# A minibinder against a polysaccharide deacetylase family protein

The target, a polysaccharide deacetylase family protein from Oscillospiraceae: MVCRASGLDDRSLESGANWSAPAIAYGQYFGWFNEDEWNEPSAPITREFAAQLLVNAFFPEAVGTSEAIHFQDENDITSSRLPYVQAAVKLGLISGYADGTFLPKSGLTRAAAAALLSRSLLQEELVSGPKIQIPVLMYHDVSYLGHGYSKTPELFKKQMQELKDAGFHTVFFSEIINYVEQGTPLPSKPIVISIDDGYHSNYTYIYPILQELGMKAEISLIGDAIQYADWGMSWDEVREMAKSGLLSFQAHTKSLHSDHTAQGGRLGVLKIASESWSHYVRTLGNDTKAILDLIEKEVGVRPQVFTYPRGKFNAMSEAVTSRLGCKVSLTTKDGIAQVRQGDPSSLRLMDRIGMDFRNGSVVSVLKQFGYQA

The starting binder, 68 residues long: SSRRAEKVVEIFIDLYDEGNDLDEIFKDFISKLRTLKSLHDNNPAFTDNILFREFKKQLREFVKKYPV

Backbone model:
Amino acid sequence: MVCRASGLDDRSLESGANWSAPAIAYGQYFGWFNEDEWNEPSAPITREFAAQLLVNAFFPEAVGTSEAIHFQDENDITSSRLPYVQAAVKLGLISGYADGTFLPKSGLTRAAAAALLSRSLLQEELVSGPKIQIPVLMYHDVSYLGHGYSKTPELFKKQMQELKDAGFHTVFFSEIINYVEQGTPLPSKPIVISIDDGYHSNYTYIYPILQELGMKAEISLIGDAIQYADWGMSWDEVREMAKSGLLSFQAHTKSLHSDHTAQGGRLGVLKIASESWSHYVRTLGNDTKAILDLIEKEVGVRPQVFTYPRGKFNAMSEAVTSRLGCKVSLTTKDGIAQVRQGDPSSLRLMDRIGMDFRNGSVVSVLKQFGYQA
Amino acid sequence: SSRRAEKVVEIFIDLYDEGNDLDEIFKDFISKLRTLKSLHDNNPAFTDNILFREFKKQLREFVKKYPV
Repeated sequence: MVCRASGLDDRSLESGANWSAPAIAYGQYFGWFNEDEWNEPSAPITREFAAQLLVNAFFPEAVGTSEAIHFQDENDITSSRLPYVQAAVKLGLISGYADGTFLPKSGLTRAAAAALLSRSLLQEELVSGPKIQIPVLMYHDVSYLGHGYSKTPELFKKQMQELKDAGFHTVFFSEIINYVEQGTPLPSKPIVISIDDGYHSNYTYIYPILQELGMKAEISLIGDAIQYADWGMSWDEVREMAKSGLLSFQAHTKSLHSDHTAQGGRLGVLKIASESWSHYVRTLGNDTKAILDLIEKEVGVRPQVFTYPRGKFNAMSEAVTSRLGCKVSLTTKDGIAQVRQGDPSSLRLMDRIGMDFRNGSVVSVLKQFGYQA
Repeated sequence: SSRRAEKVVEIFIDLYDEGNDLDEIFKDFISKLRTLKSLHDNNPAFTDNILFREFKKQLREFVKKYPV
């Protein structure tokens, strides 16, 4: 229940005897409870454990900021849980009884658990705002290689000039996040130019074109490729582009960009069938932390966007990346993203339009996908 | 789409359906949530914003009746 309310849809991940394994792996990885605290997944949880779970899931910053609230039975509260009980009571999620007791070891009914969740959700102020179309174009390589996913610099420039002439304004995902979270206005006809993988040719050809046109773009970096791959950028080139104010850098995994299914291995960020949920969540979480930390260290700005290799995702990858601070996730599904002010969920699994094989008018392509300027 | 409201309504309904709960306050709350879900699923004029607003109203009424 708490996992689903906090962004993990575990119903699609597992069935049968292991029905709780994804949720338990997720909670353990994020430190909601210790490995030995949840041995009976079907048993009713206690009031003190529910307070711990809810505060960790929704209000972790409330821990240790509360004045002491005293109960007649407070010595029955597990010592490690007392700060969570105090935070939950101060927030109005749960209360003591009229006789001055808390009853920390009392089990919760389903009705009481629903009431606790209801109180937690009412602490969130959700403002529903206008919904807007924000096209996200997807490019990879812009070079003279003349094959595969390569697009010529002249054709890329022609497409960028067409967007400029049609009154589009390039934006960063940080501006879209501010629109959703704070209501900060976007310019008219906002568009994102997104570029995957971190090809050195992006520095050679895309960067000068964007400088000439005064346009912004987003580059999603494969962590292992930067500095070390023959085809990848150096961190000095990344830093130069970041300092220009025209390029922003986002996460495209550290080491999980490959397809190893021919060898019985992992496809992108997907779970291997024989892998335990605990091993999967740890692998995904550690890789995601690693790429976020690497870009922050090298560039000075922590990424807030996760771009899925080959557009492959599941409910666990969405929950883990979101919890780690990736407010935006990008796929390869052709379409126009629909963004809603006050709705952070509209930033998840944003559609993009693949431009690698689309060499004609960009405005015509946008109309084909239903753009309504 | 306010995916948070629609998904959370399903979480409450599933919690009730997974058990054999005799609590009449909880049963009444779930009955009202099923009505909101049906209206949202079957009526285009029942927008995501209306679902969200009516759902929060039901949350407030439920917690008034069910102290914890």

The site centres on a target helix running from Arg110 to Leu122. Its small side chains, including Ala111, Ala114, Ala115 and Ser118, sit alongside leucines and arginines. Binder helices 1 and 3 lie against this stretch, and helix 1 also reaches the target's Arg4, Ala5 and Arg11.

All structures and binding effects described here are computed, not measured in a laboratory. Each trial modifies the working design, meaning the best so far, and is compared with it.

## The binder's C-terminal end and the central target helix

For binding to the target, p.Val63Tyr is predicted to be very harmful. Val63, in binder helix 3, rests against the target's Ser118, Arg119 and Leu122 and has a backbone hydrogen bond with Arg119. The tyrosine variant cannot be placed reliably on the target, perhaps because the ring needs more room than this site offers. Valine stays.

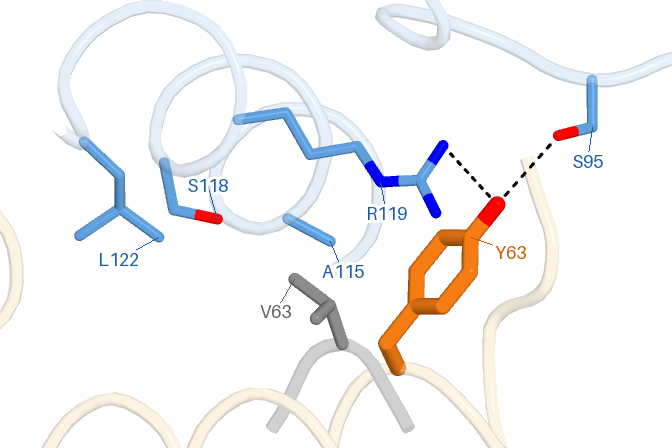
The p.Val63Tyr edit, with the old side chain in gray, the new one in orange and target residues, including Ser118, Arg119 and Leu122, in blue. In every panel, a dashed line is a polar contact in that particular model; the text follows the consensus of the predictions, so the two can differ.

The edit p.Tyr66Phe is classified by prediction as affinity-neutral. In the binder's terminal loop, either ring covers the target's Ala111, Ala112 and Ala115, so the hydroxyl seems dispensable. Nearby binder Val68 loses some contacts at no evident cost. The working design keeps tyrosine.

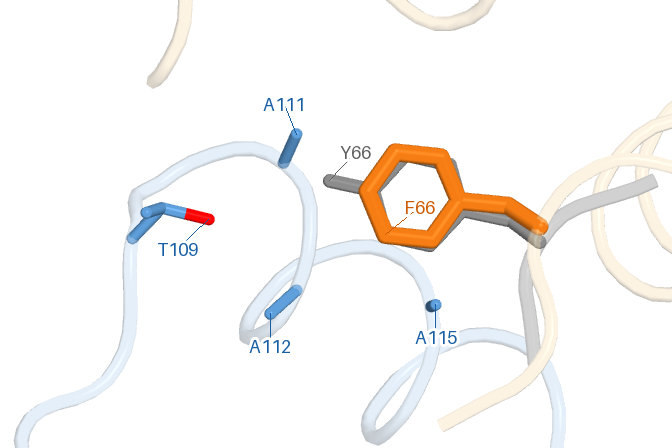
The p.Tyr66Phe edit beside target Ala111, Ala112 and Ala115.

In a word, the prediction for p.Phe12Gly + p.Phe62Tyr is worse. Binder Phe12 ordinarily lies on the target's Ala114, Leu117, Ser118 and Leu121, and binder Phe62 on Ala114 and Ala115. The variant yields no trustworthy complex. Glycine removes a hydrophobic side chain and can destabilize a helix, while tyrosine brings a hydroxyl to a nonpolar surface. Either could be responsible, and neither is kept.

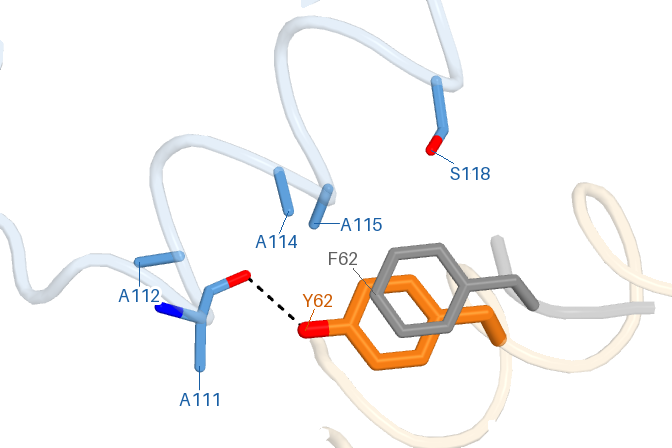
The p.Phe62Tyr edit with target Ala114, Ala115 and Ser118.

With p.Asp14Phe + p.Val63Leu in place, the binder is expected to hold the target far more loosely. Phenylalanine cannot replace the salt bridges from binder Asp14 to the target's Arg4 and Arg11, and leucine may crowd the space that valine fills. The new binding geometry is uncertain and the effects cannot be separated. Both edits are dropped.

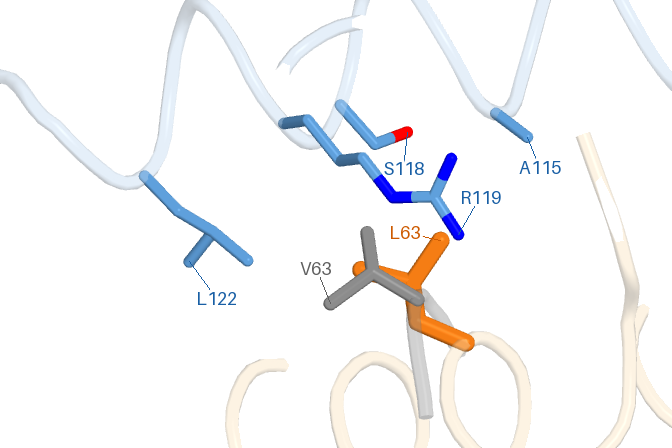
The p.Val63Leu edit with target Ser118, Arg119 and Leu122.

## The hydrophobic faces of helices 1 and 3

The modelled complex suggests that p.Ile11Leu leaves binding about the same. Binder Ile11 touches the target's Arg4 and Ala5, and leucine also reaches Met1 and Leu117. Touching more residues does not necessarily make a better design, and isoleucine remains.

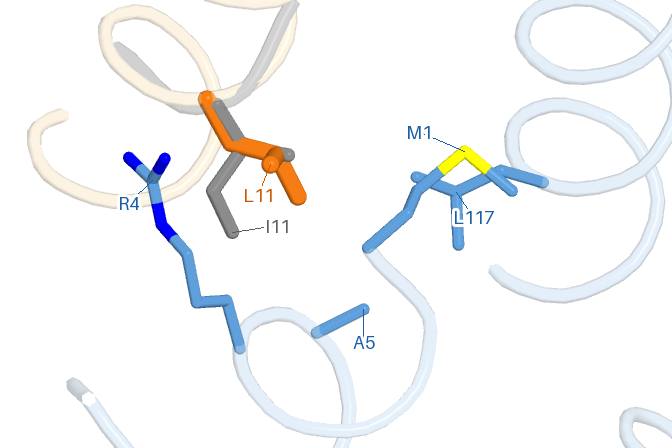
The p.Ile11Leu edit among target Met1, Arg4, Ala5 and Leu117.

Should p.Phe62Thr be made, recognition of the target is predicted to deteriorate sharply. Binder Phe62 covers the target's Ala114 and Ala115, whereas the threonine variant has no dependable bound arrangement. Alanines project very little, so the binder probably has to supply the bulk here, which a short, polar side chain cannot do. Phenylalanine stays.

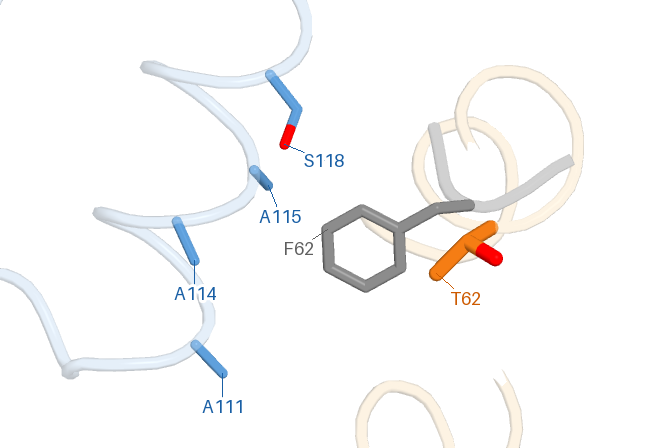
The p.Phe62Thr edit opposite target Ala114 and Ala115.

For predicted binding, p.Leu15Met + p.Val63Thr is of little consequence. At binder position 15, methionine keeps the contact with target Ala114 and exchanges Arg110 for Met1 and Ala113. Binder Thr63 still meets the target's Ser118 and Arg119 but loses Leu122 and the backbone hydrogen bond. Threonine's resemblance to valine in size and branching may make it tolerable, although the edits could also offset each other. Neither is carried forward.

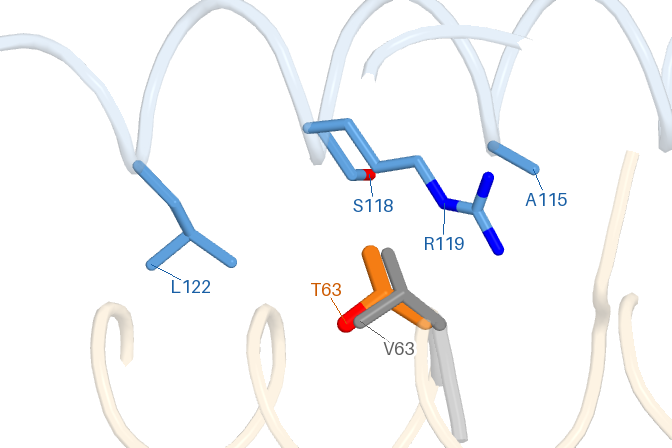
The p.Val63Thr edit near target Ser118, Arg119 and Leu122.

## Along helix 1

The predicted classification of p.Val8Tyr is affinity-enhancing. Binder Val8 only grazes the target's Leu121, while tyrosine settles against Leu121 and Ala5 and hydrogen-bonds to the Ala5 backbone. Elsewhere, binder Asp17 and Asp21 gain contact with target Arg110, Asp17 through a salt bridge as well. A longer side chain with a polar tip plausibly spans a gap that valine leaves open. Tyr8 enters the working design.

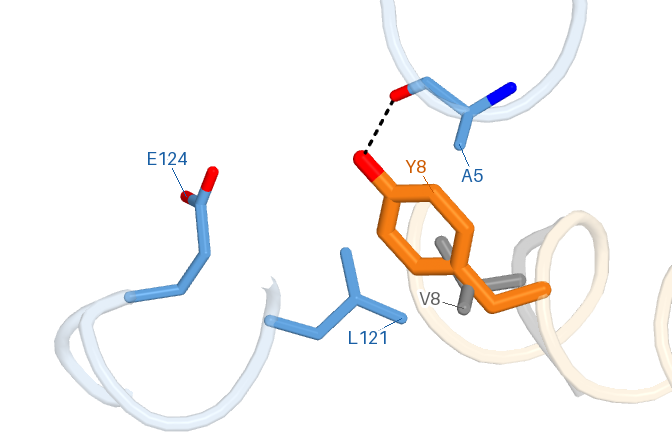
The p.Val8Tyr edit with target Ala5, Leu121 and Glu124.

Summed up in a word, the computed effect of p.Tyr8Lys is neutral. Lysine gives up the contacts with target Ala5, but still lies against Leu121 and forms a salt bridge with Glu124. This suggests that reach and a polar partner matter more here than an aromatic ring. Tyr8 is retained.

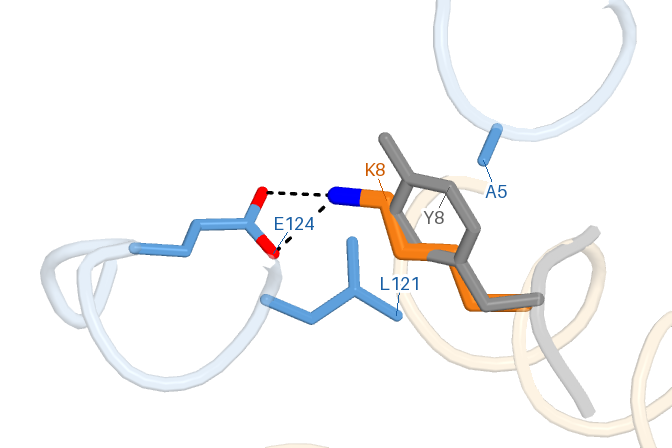
The p.Tyr8Lys edit with target Ala5, Leu121 and Glu124.

With p.Arg3Ser + p.Leu15Tyr in place, the binder is predicted to bind more tightly. Binder Arg3 has no consistent target partner, and serine merely brushes Asp343. Binder Tyr15 keeps leucine's contacts with target Met1 and Arg110, loses Ala114 and adds a backbone hydrogen bond with Arg110.

Other contacts shift too. Binder Tyr8 moves its hydrogen bond to target Glu124, binder Asp48 pairs with target Arg340, and binder Phe55 meets target Leu126, while binder Asp17 releases Arg110. Neither edit can be credited alone, and both join the working design.

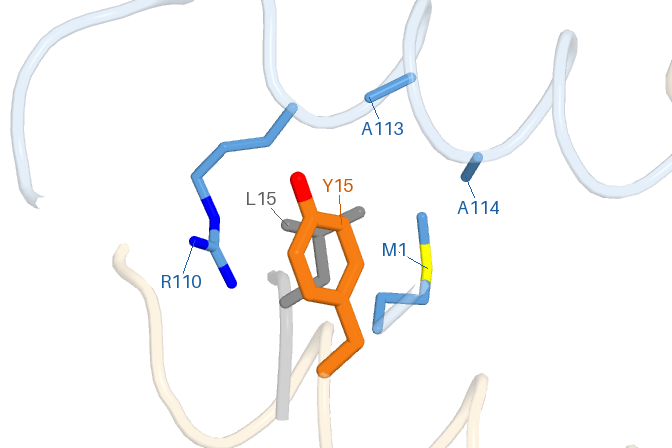
The p.Leu15Tyr edit beside target Met1, Arg110 and Ala114.

## The middle and edges of the interface

Modelling suggests that p.Leu59Met makes little difference to binding. Binder Leu59 sits against the target's Ser118 and Leu122, and methionine adds Leu121. Meanwhile, binder Phe55 loses target Leu126, and binder Val63 trades target Leu122 for Ala115. The gains and losses may cancel, and leucine stays.

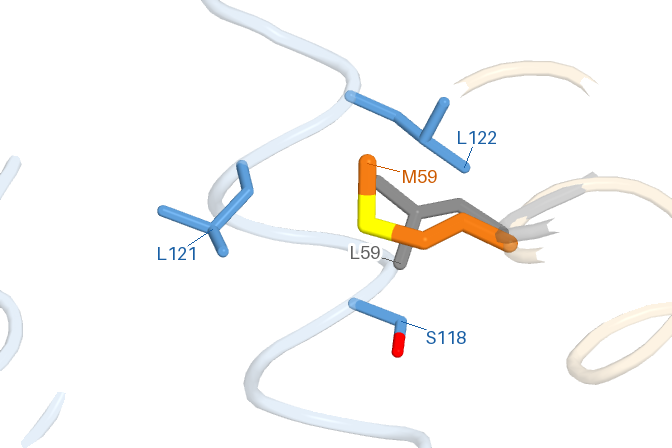
The p.Leu59Met edit against target Ser118, Leu121 and Leu122.

Should p.Glu18Trp be made, recognition is expected to continue essentially unaltered. Binder Glu18 scarcely reaches target Arg110, whereas tryptophan lies against both Arg110 and Trp19. The contacts do not explain why this extra packing brings no benefit. The edit is not kept.

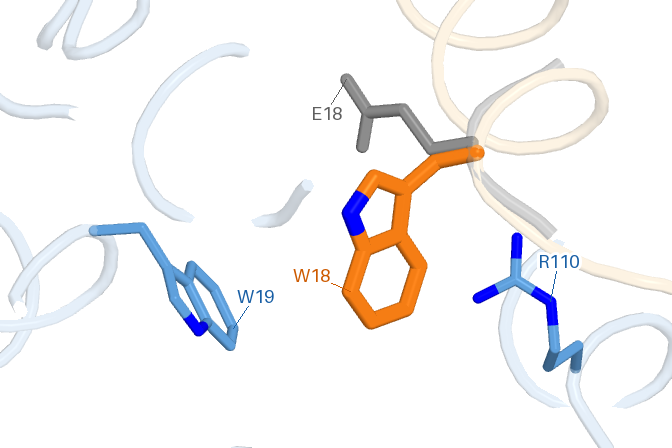
The p.Glu18Trp edit near target Trp19 and Arg110.

For binding to the target, p.Phe52Ala is predicted to be beneficial. Despite its size, Phe52 in binder helix 3 makes only glancing contact with the target's Leu126. Alanine nestles against both Leu126 and Val127 in that loop. Binder Asn49 now also touches Val127, and binder Lys56 meets Leu126 and hydrogen-bonds to the backbone of target Leu122. Removing the ring probably lets helix and loop approach more closely. Ala52 is carried forward.

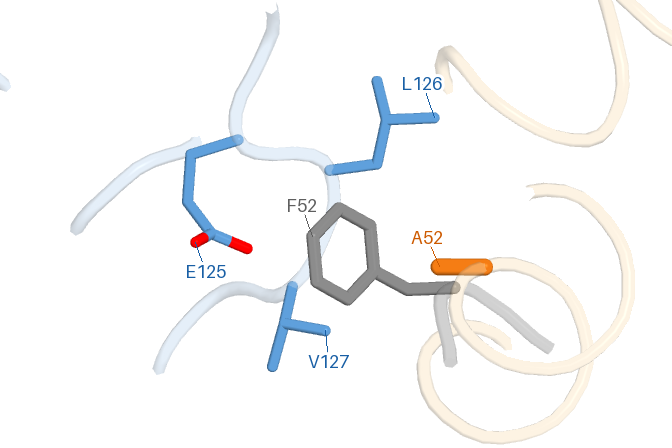
The p.Phe52Ala edit beside target Glu125, Leu126 and Val127.

## Helix 3 opposite target Ala115 and Arg119

The pair p.Phe62Thr + p.Val63Glu is computed to be strongly affinity-reducing. Binder Thr62 loses phenylalanine's hold on target Ala114 and Ala115 and finds no stable replacement. Binder Glu63 forms a salt bridge with target Arg119 but gives up Ser118, Leu122 and the backbone hydrogen bond. Because p.Phe62Thr alone is very damaging in an earlier design, the glutamate's own effect is unclear, but its salt bridge does not rescue the pair. Both edits are discarded.

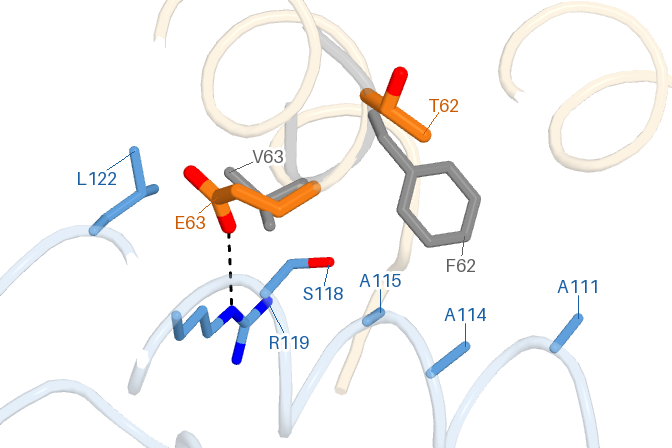
The p.Phe62Thr + p.Val63Glu edits with target Ala114, Ala115, Ser118, Arg119 and Leu122.

Put briefly, the prediction for p.Val63Phe is far worse. Phenylalanine touches only target Arg119, losing valine's backbone hydrogen bond and its contacts with Ser118 and Leu122. As with tyrosine, the likely difficulty is a ring too large for the space. Val63 remains.

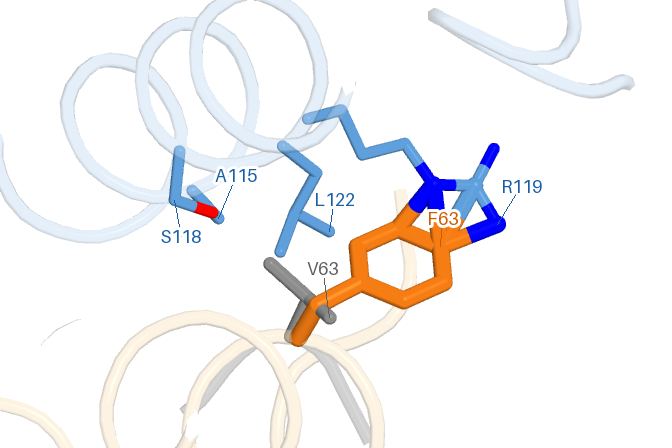
The p.Val63Phe edit facing target Ser118, Arg119 and Leu122.

## The whole interface

The best design carries p.Arg3Ser + p.Val8Tyr + p.Leu15Tyr + p.Phe52Ala. Its predicted binding is far better than that of the starting binder, and its interface is modelled with confidence.

Its sequence: SSSRAEKYVEIFIDYYDEGNDLDEIFKDFISKLRTLKSLHDNNPAFTDNILAREFKKQLREFVKKYPV

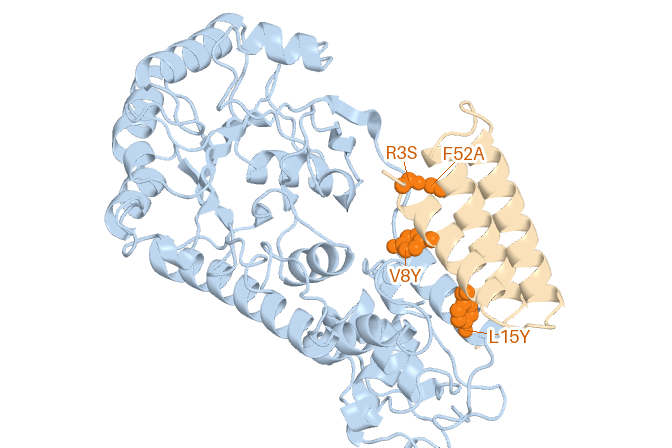
The final complex, with the target in pale blue, the binder in pale orange and the side chains that differ from the start as orange spheres.

The predictions favor a hydrophobic binder face along the central target helix, built from Phe12, Leu59, Phe62 and Val63, with tyrosine or phenylalanine at 66. Position 62 appears to need bulk over the target's alanines, while 63 suits a compact, branched side chain.

Around this core, they favor a long, polar-tipped residue at binder position 8, a small one at 52, and Tyr15 together with Ser3. Binder Asp14 complements the target's Arg4 and Arg11, though its contribution is never isolated. Extra contacts at binder positions 11, 18 and 59 bring no clear predicted gain. The choices to avoid are threonine at 62, aromatic rings at 63 and, less certainly, removing Phe12 or Asp14.